# Mutating a minibinder against a family 2 glycosyltransferase

The target was a glycosyltransferase family 2 protein from Roseobacteraceae.

Target sequence: MTVPATDNTVSMNIVGAVRNGGSALKETIHRIEDLSKRVGQYSVIIATNDNTDDTDQTLSEYAKRCAEVQIIRLDGVISGISERVERITAARNSILETLEKNGRDNHLTLMLDLDGPNICLNPEAVLAAAKRSDVQWEAVFANSRPAYYDLYALRCRGWCEQDVWQAIHNARKPLFGRQKWRRNLLKTMIHDRQFHIPEDCQLIPVDSAFAGAGLYKTQALRGLRYKCRDEENRLVCEHVLFHQEMRTRGARLYIDPALMTIAPQEHLGEGSGAPFPPNLQNLSSGAT

Starting binder: MKIFKNANLTEKEFKKYKKLAKKARKEYKKDGSWEAYDELIAFLMELGKKKTFTSKNLRNFAQLFVIARDFLNSDEDNLEDFLKDFLD

A model of the two together, with the target as the first chain:
Amino acid sequence: MTVPATDNTVSMNIVGAVRNGGSALKETIHRIEDLSKRVGQYSVIIATNDNTDDTDQTLSEYAKRCAEVQIIRLDGVISGISERVERITAARNSILETLEKNGRDNHLTLMLDLDGPNICLNPEAVLAAAKRSDVQWEAVFANSRPAYYDLYALRCRGWCEQDVWQAIHNARKPLFGRQKWRRNLLKTMIHDRQFHIPEDCQLIPVDSAFAGAGLYKTQALRGLRYKCRDEENRLVCEHVLFHQEMRTRGARLYIDPALMTIAPQEHLGEGSGAPFPPNLQNLSSGAT
Amino acid sequence: MKIFKNANLTEKEFKKYKKLAKKARKEYKKDGSWEAYDELIAFLMELGKKKTFTSKNLRNFAQLFVIARDFLNSDEDNLEDFLKDFLD
Repeated sequence: MTVPATDNTVSMNIVGAVRNGGSALKETIHRIEDLSKRVGQYSVIIATNDNTDDTDQTLSEYAKRCAEVQIIRLDGVISGISERVERITAARNSILETLEKNGRDNHLTLMLDLDGPNICLNPEAVLAAAKRSDVQWEAVFANSRPAYYDLYALRCRGWCEQDVWQAIHNARKPLFGRQKWRRNLLKTMIHDRQFHIPEDCQLIPVDSAFAGAGLYKTQALRGLRYKCRDEENRLVCEHVLFHQEMRTRGARLYIDPALMTIAPQEHLGEGSGAPFPPNLQNLSSGAT
Repeated sequence: MKIFKNANLTEKEFKKYKKLAKKARKEYKKDGSWEAYDELIAFLMELGKKKTFTSKNLRNFAQLFVIARDFLNSDEDNLEDFLKDFLD
């Protein structure tokens, strides 16, 4: 019988925010624990707030059994913030502040959504990404199944070049037939672009992505903070502005099709899961 | 009406899903083992690679991951109750 080898050259911060994570949190912690056994040095930092399910107990038990786990409690601190994306931004920034204070300088930081997408996180895929040396990268992001769902965080030439949710918000509403109109708008702006990306595709250069998981060189995160409002004070996905700042510092960002999350069902719709277009595969091949 | 068609599974594939889900819950509740659960997730991931989906059965297929998660952790041991609540 073989035991999975620990790679002493890999050091990793494993981090995420969660509110009311339920059973998805328990499953994701199991995946984090499997990954932790494979790396030479790690820390786990989880930010949480205002839970009404068993999330607090789950996190307390995890921290009791594992000294590398630190829980940031934001109860009552962010609950007054009305916009969900602003609350998430604050939680992610508390993690970055804690990383900088801890003095542990693990080479990689894995940011995970803890409420569903990572219930099948594969340690082998994470380690393969961590050890990738055939291309210079500062971050790689997840693919997802059964379809790539996360157009909110996505900026990629030829695929999603604009803020989809601002475009939907600004679309002219008809006087009649608003349900059908909205369904068609979501289909054309979102669902038709939620492709099935084969896991054996090459890395896809992006200006931003996430889809539930991002693996970063920790040094590329230094001094950065998430923002969710642009210069015109409009709400934007916090990953988009964060990755924009990384790119102004020279960061190279990719989707790694082998790094896989599970698409939340409510994000999928009519048109989701179309085959990944060959022309997008060709565009990605020109930029490594 | 057959639940497995709603998620674009054959009857054989759905039977395997149910078998693994029940085994996974039993193992997890007995001694905390994830082995059968990991096998179930790998099975679903492999099916997702092979199949072509309509929008409706794509959403139902994704729900199979959620059902497996919720059943694993539930005090209720009747998988069929979970399936009827989530697939349509």

All structures and binding outcomes described here were computed predictions rather than measurements.

## Trial 1: R59Y and D70P

Both mutations lay in binder helix 4, where Arg59 rested against target Leu268 and Asp70 grazed target Ser23. The variant was a poorer predicted binder than the starting design, which remained the current lead. It could not be placed reliably on the target. Proline lacks a backbone amide hydrogen and may have disturbed the helix, but its effect was not separated from the tyrosine's.

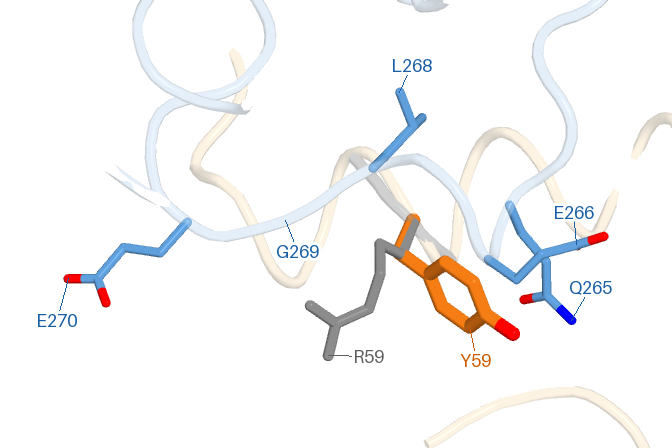
R59Y near target Gln265, Leu268 and Glu270, with the old side chain gray, the new one orange and target residues blue. In every panel, a dashed line is a polar contact in that particular model; only those that persist from model to model count as bonds in the text.

## Trial 2: A62V

Binder Ala62, in helix 4, touched target Pro146. Valine made a far better predicted binder, which became the current lead. Val62 reached target Arg145 as well as Pro146, suggesting that its extra methyl groups filled spare room beside this loop. Elsewhere, binder Trp34, Asp38 and Arg59 gained contact with target Lys26, His30 and Pro146, respectively, while binder Met45 lost contact with target Cys120, Arg145 and Met260.

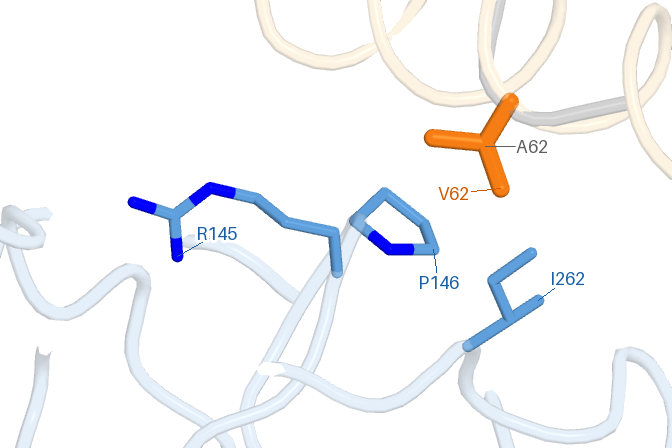
A62V beside target Arg145, Pro146 and Ile262.

## Trial 3: W34R and V62D

Trp34, in binder helix 3, lay across target Lys26, Glu27 and His30, while binder Val62 met target Arg145 and Pro146. This pair of mutations gave a far poorer predicted binder and was dropped. No dependable binding position emerged. Burying aspartate against proline and removing a broad aromatic surface could each have been costly.

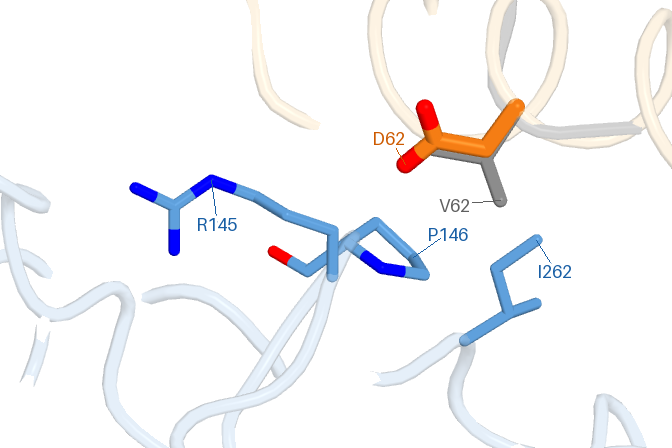
V62D with target Arg145, Pro146 and Ile262.

## Trial 4: R59K

In the current lead, Arg59 touched target Pro146 and hydrogen-bonded to the backbone of target Gly269. With lysine, the design was a far poorer predicted binder, so arginine stayed. The variant's placement was uncertain. Since both residues are positive, this particular arrangement of the interface may have relied on arginine's longer reach or additional hydrogen-bond donors.

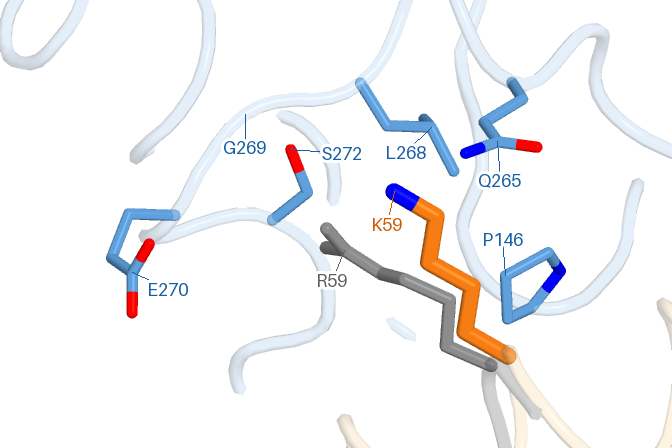
R59K near target Pro146, Leu268 and Gly269.

## Trial 5: S55G

Ser55, in the binder loop before helix 4, brushed target Ser272 and Gly273. The glycine variant was a better predicted binder and became the current lead. Gly55 formed a backbone-to-backbone hydrogen bond with target Glu270, and the binder shifted. Its Met45 gained contact with target Cys120, Met260 and Ile262, although its Arg59 left target Pro146 and Gly269 and its Val62 left target Arg145. Glycine's backbone freedom probably allowed this new seating.

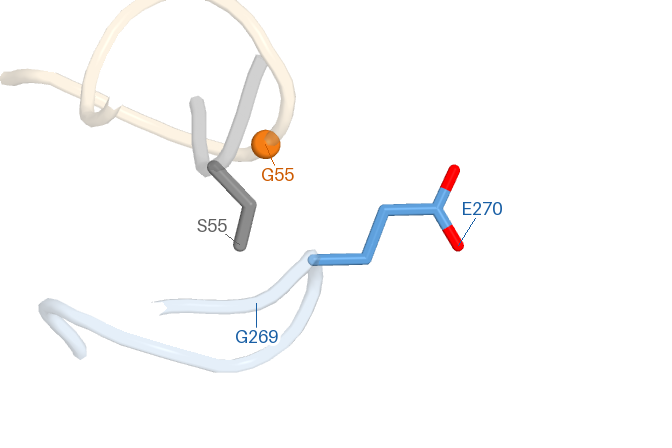
S55G beside target Gly269 and Glu270.

## Trial 6: I3A

Ile3, in binder helix 1, had no consistent contact with the target. Alanine gave about as good a predicted binder, and the current lead was kept. Ala3 made no lasting contact either, which probably explained the indifference.

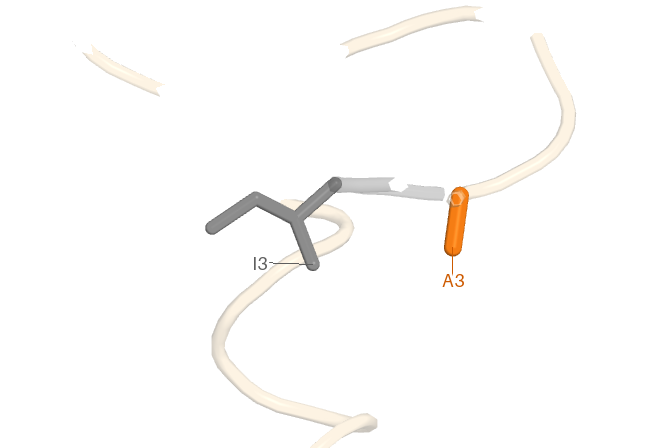
I3A, with no target residue close enough to be drawn.

## Trial 7: N73Y

Asn73, in binder helix 4, made only glancing contact with target Ser23 and Lys26. Tyrosine produced a poorer predicted binder and was not retained. The ring settled against both residues, but binder Arg69 lost its salt bridge to target Glu27. The added packing may have been worth less than that charge pair.

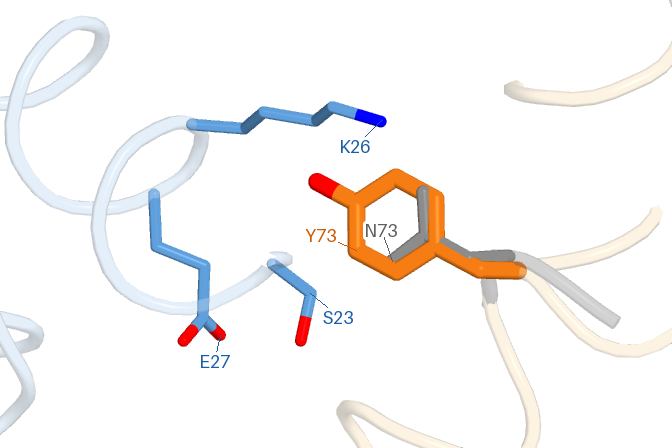
N73Y alongside target Ser23, Lys26 and Glu27.

## Trial 8: Y37R and D38E

In binder helix 3, Tyr37 lay against target Glu27 and hydrogen-bonded to it. Binder Asp38 touched and hydrogen-bonded to target His30 and formed a salt bridge with target Arg31, close to the target's negatively charged Asp34. The result was a far poorer predicted binder, and neither mutation was kept. The modelled complex was too uncertain to interpret. Arginine might seem a natural partner for Glu27, but either substitution could have upset the geometry of this polar network.

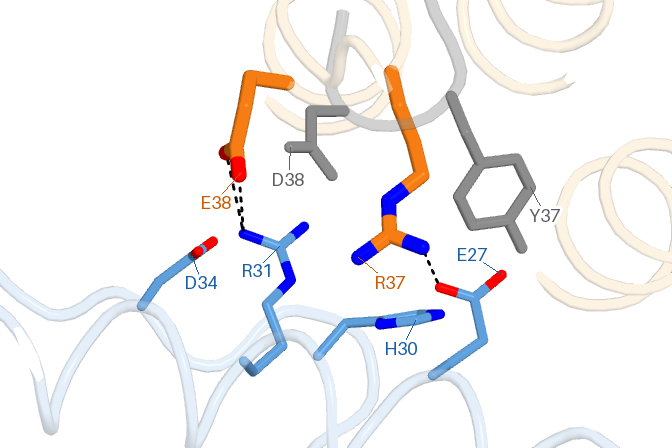
Y37R and D38E with target Glu27, His30, Arg31 and Asp34.

## Trial 9: Y37L

This trial changed only binder Tyr37, the hydrogen-bond partner of target Glu27. The leucine variant was a far poorer predicted binder and was set aside. It found no convincing position on the target. Leucine offers neither a hydroxyl nor a flat ring, and the site may have needed either or both.

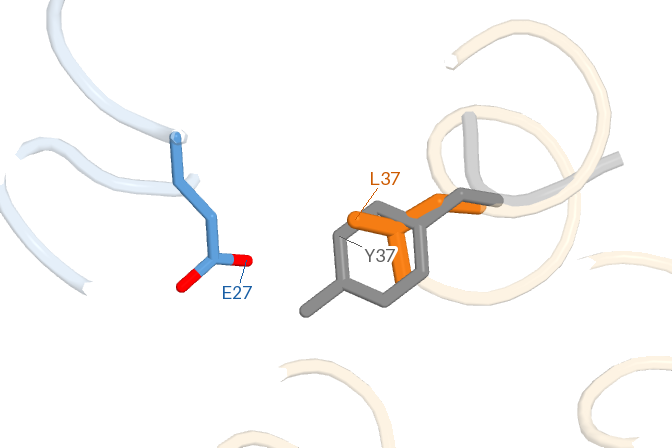
Y37L next to target Glu27.

## Trial 10: R59K and V62A

Binder Arg59 now lay against target Gln265 and hydrogen-bonded to the target backbone at Gln265 and Leu268, while its own backbone also bonded to Gln265. Binder Val62 touched target Pro146 and Gln265. A far poorer predicted binder resulted, leaving the current lead unchanged.

Lys59 still touched Gln265 but lacked the hydrogen bonds, and Ala62 reached only Pro146. Binder Leu58 gained contact with target Leu268, while binder Arg69 lost its salt bridge. Undoing A62V plausibly contributed, though the two mutations were not separated here.

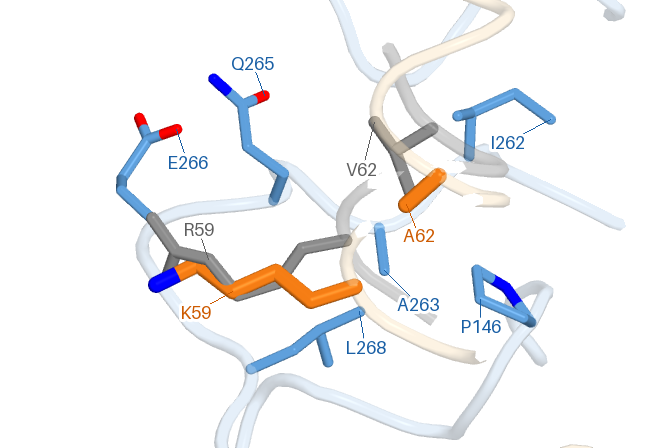
R59K and V62A near target Pro146, Gln265 and Leu268.

## Trial 11: F65Y

Phe65, in binder helix 4, sat against target Ile119 and Ile262. Adding a hydroxyl made a far poorer predicted binder, so phenylalanine remained. Tyr65 touched both isoleucines, but binder Arg59 lost the hydrogen bond from its backbone to target Gln265, and binder Arg69 lost its salt bridge. Accommodating a polar group at this hydrophobic patch may have nudged the helix.

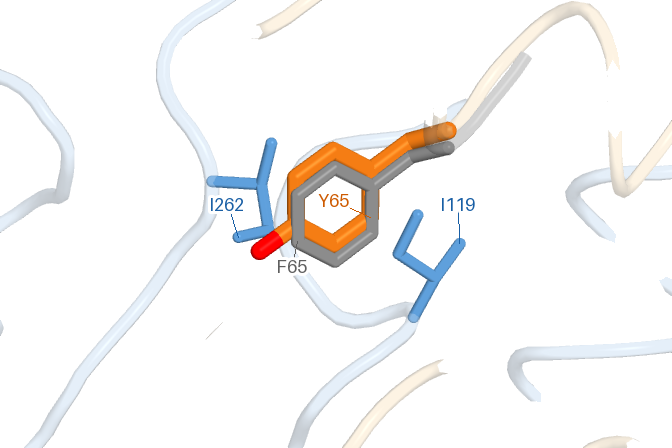
F65Y beside target Ile119 and Ile262.

## Trial 12: D38E and F61L

Binder Asp38 engaged target His30 and Arg31, and Phe61, in binder helix 4, leaned on target Pro146. The double mutant, a far poorer predicted binder, was discarded. Its contacts could not be assigned reliably. Glutamate may have been too long for the polar site, or leucine too small to cover the proline. As in trial 8, the effect of D38E was not isolated.

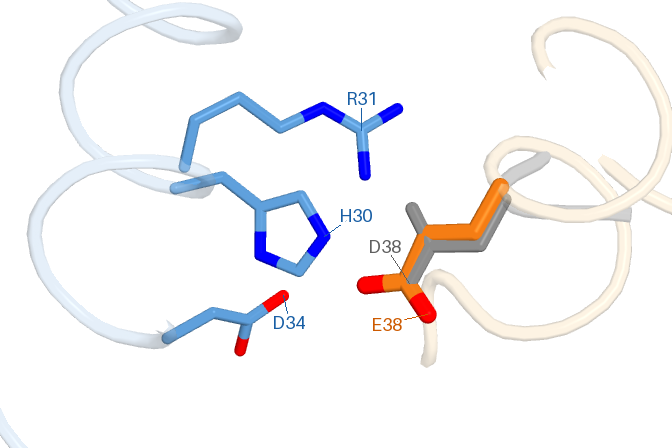
D38E with target His30, Arg31 and Asp34.

## Trial 13: R59L and Q63H

Binder Arg59 hydrogen-bonded to target Gln265 and Leu268, and binder Gln63, one helical turn away, touched and hydrogen-bonded to the same Gln265. Replacing both yielded a far poorer predicted binder, and the current lead stood. Leu59 rested against Leu268 and His63 against Gln265, without those hydrogen bonds. Surface contact alone apparently could not replace the polar anchoring.

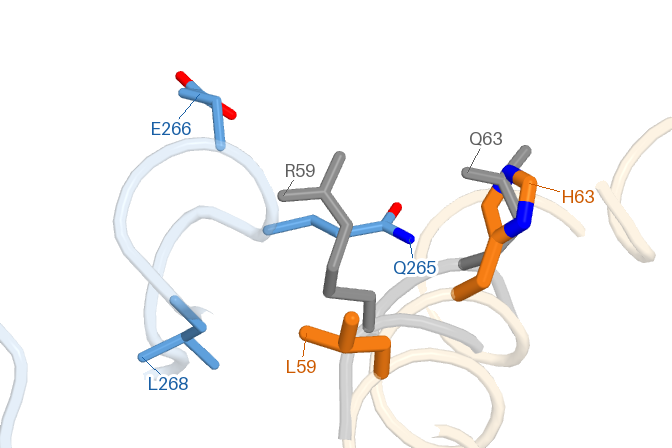
R59L and Q63H near target Gln265, Glu266 and Leu268.

## Trial 14: D38Q and R69K

Binder Asp38 paired with target His30 and Arg31. Arg69, in binder helix 4, stretched along target Ser23, Ala24 and Glu27, with a hydrogen bond to the serine and a salt bridge to the glutamate. The variant was a far poorer predicted binder and went no further. It had no well-defined placement. Losing the charge at position 38, the guanidinium group at 69, or both could have loosened the hold on this target helix.

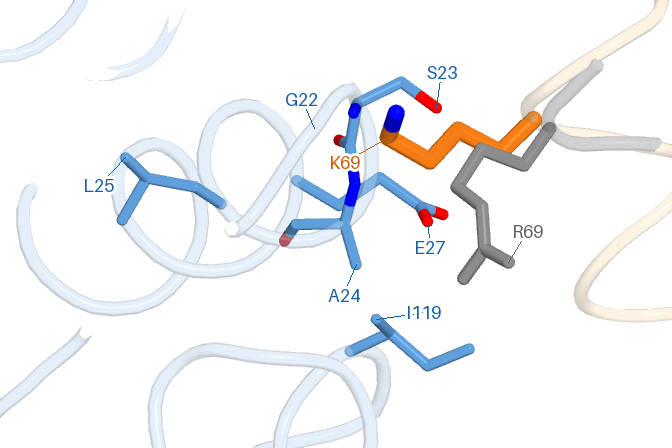
R69K alongside target Ser23, Ala24 and Glu27.

## Trial 15: R69L

Here binder Arg69, the partner of target Ser23, Ala24 and Glu27, was changed alone. Leucine made for a far poorer predicted binder and was rejected. No trustworthy complex was obtained. A short nonpolar side chain can supply neither the hydrogen bond nor the salt bridge, a likely reason for the decline.

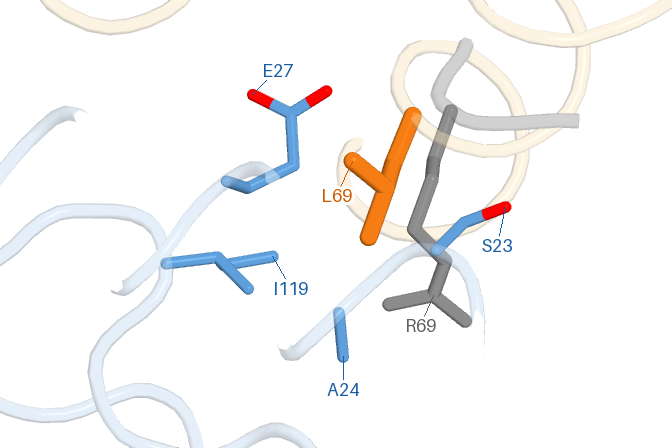
R69L with target Ser23, Ala24, Glu27 and Ile119.

## Trial 16: F65I

The ring of binder Phe65 covered target Ile119 and Ile262. With isoleucine in its place, the design was a far poorer predicted binder and was not carried forward.

Ile65 kept both contacts and added target Cys120, while binder Val62 reached target Ile262. However, binder Met45 parted from target Met260, and binder Arg59 and Arg69 suffered the same losses as with F65Y. Together, the two variants suggested that phenylalanine's exact shape helped position the rest of the interface.

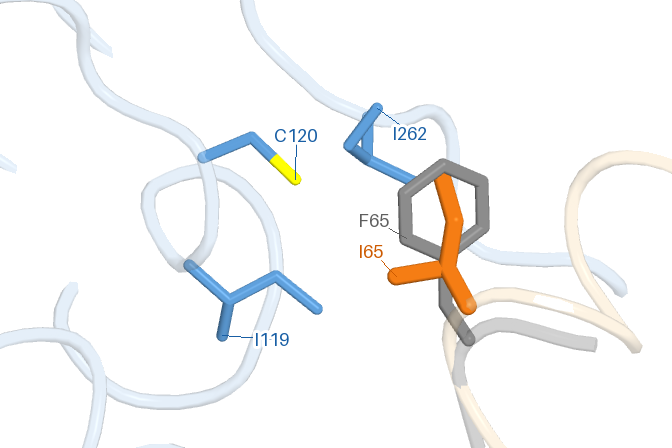
F65I beside target Ile119, Cys120 and Ile262.

## Trial 17: K49N and R59K

Lys49, in binder helix 3, touched target Glu199, while binder Arg59 hydrogen-bonded to target Gln265 and Leu268. This combination was a better predicted binder and became the current lead.

Asn49 stayed against Glu199 and added a hydrogen bond to target Arg145. Lys59 touched Gln265 and Leu268, keeping the bond to the Leu268 backbone, and binder Leu58 also reached Leu268. A neutral amide may have suited the positive Arg145 better than lysine did. R59K had fared badly in trials 4 and 10, so its effect seemed to depend on context, and neither mutation could be credited alone.

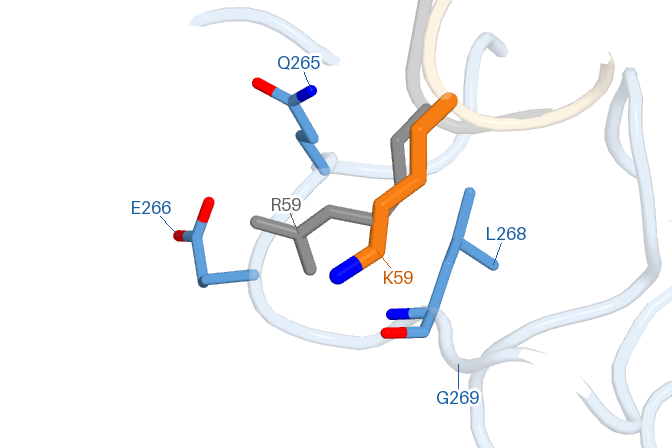
R59K near target Gln265, Glu266, Leu268 and Gly269.

## The final design: K49N, S55G, R59K and A62V

The design from trial 17 was the best overall. It was a far better predicted binder than the start, with a confidently modelled interface.

Final binder: MKIFKNANLTEKEFKKYKKLAKKARKEYKKDGSWEAYDELIAFLMELGNKKTFTGKNLKNFVQLFVIARDFLNSDEDNLEDFLKDFLD

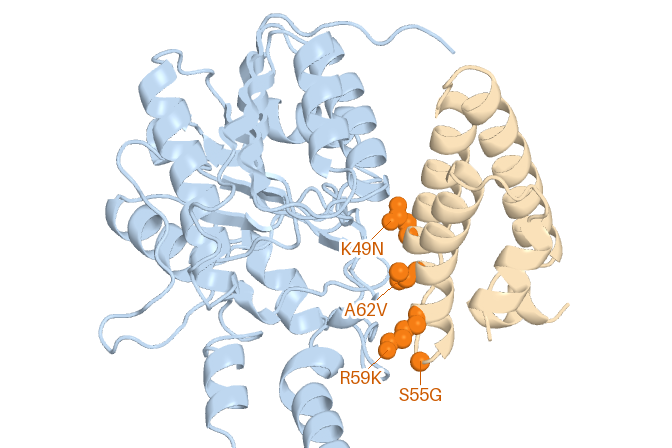
The final complex, with the target pale blue, the binder pale orange and the side chains that differ from the start as orange spheres.

## What this target wanted from a binder

Along the target helix bearing Ser23, Glu27, His30 and Arg31, the predictions favored precise polar partners: tyrosine at binder position 37 and arginine at 69, both engaging Glu27. Binder Trp34 and Asp38 completed this patch, though neither was mutated alone.

Over target Ile119, Cys120, Pro146 and Ile262, they favored well-fitted hydrophobic side chains, most clearly phenylalanine at binder position 65 and valine at 62. Binder Ile41, Met45, Phe53, Leu58 and Phe61 supplied the surrounding packing.

Near target Gln265 to Glu270, the favored designs had a flexible glycine at binder position 55, a long positive hydrogen-bond donor at 59 and glutamine at 63. Lysine at 59 was favored only alongside asparagine at 49.

The predictions argued against leucine at binder positions 37 and 69, tyrosine or isoleucine at 65, and tyrosine at 73. Paired mutations also cast suspicion on aspartate at 62 and proline within helix 4. Extra packing was no guarantee of a better predicted binder, especially when the salt bridge from binder Arg69 to target Glu27 was lost.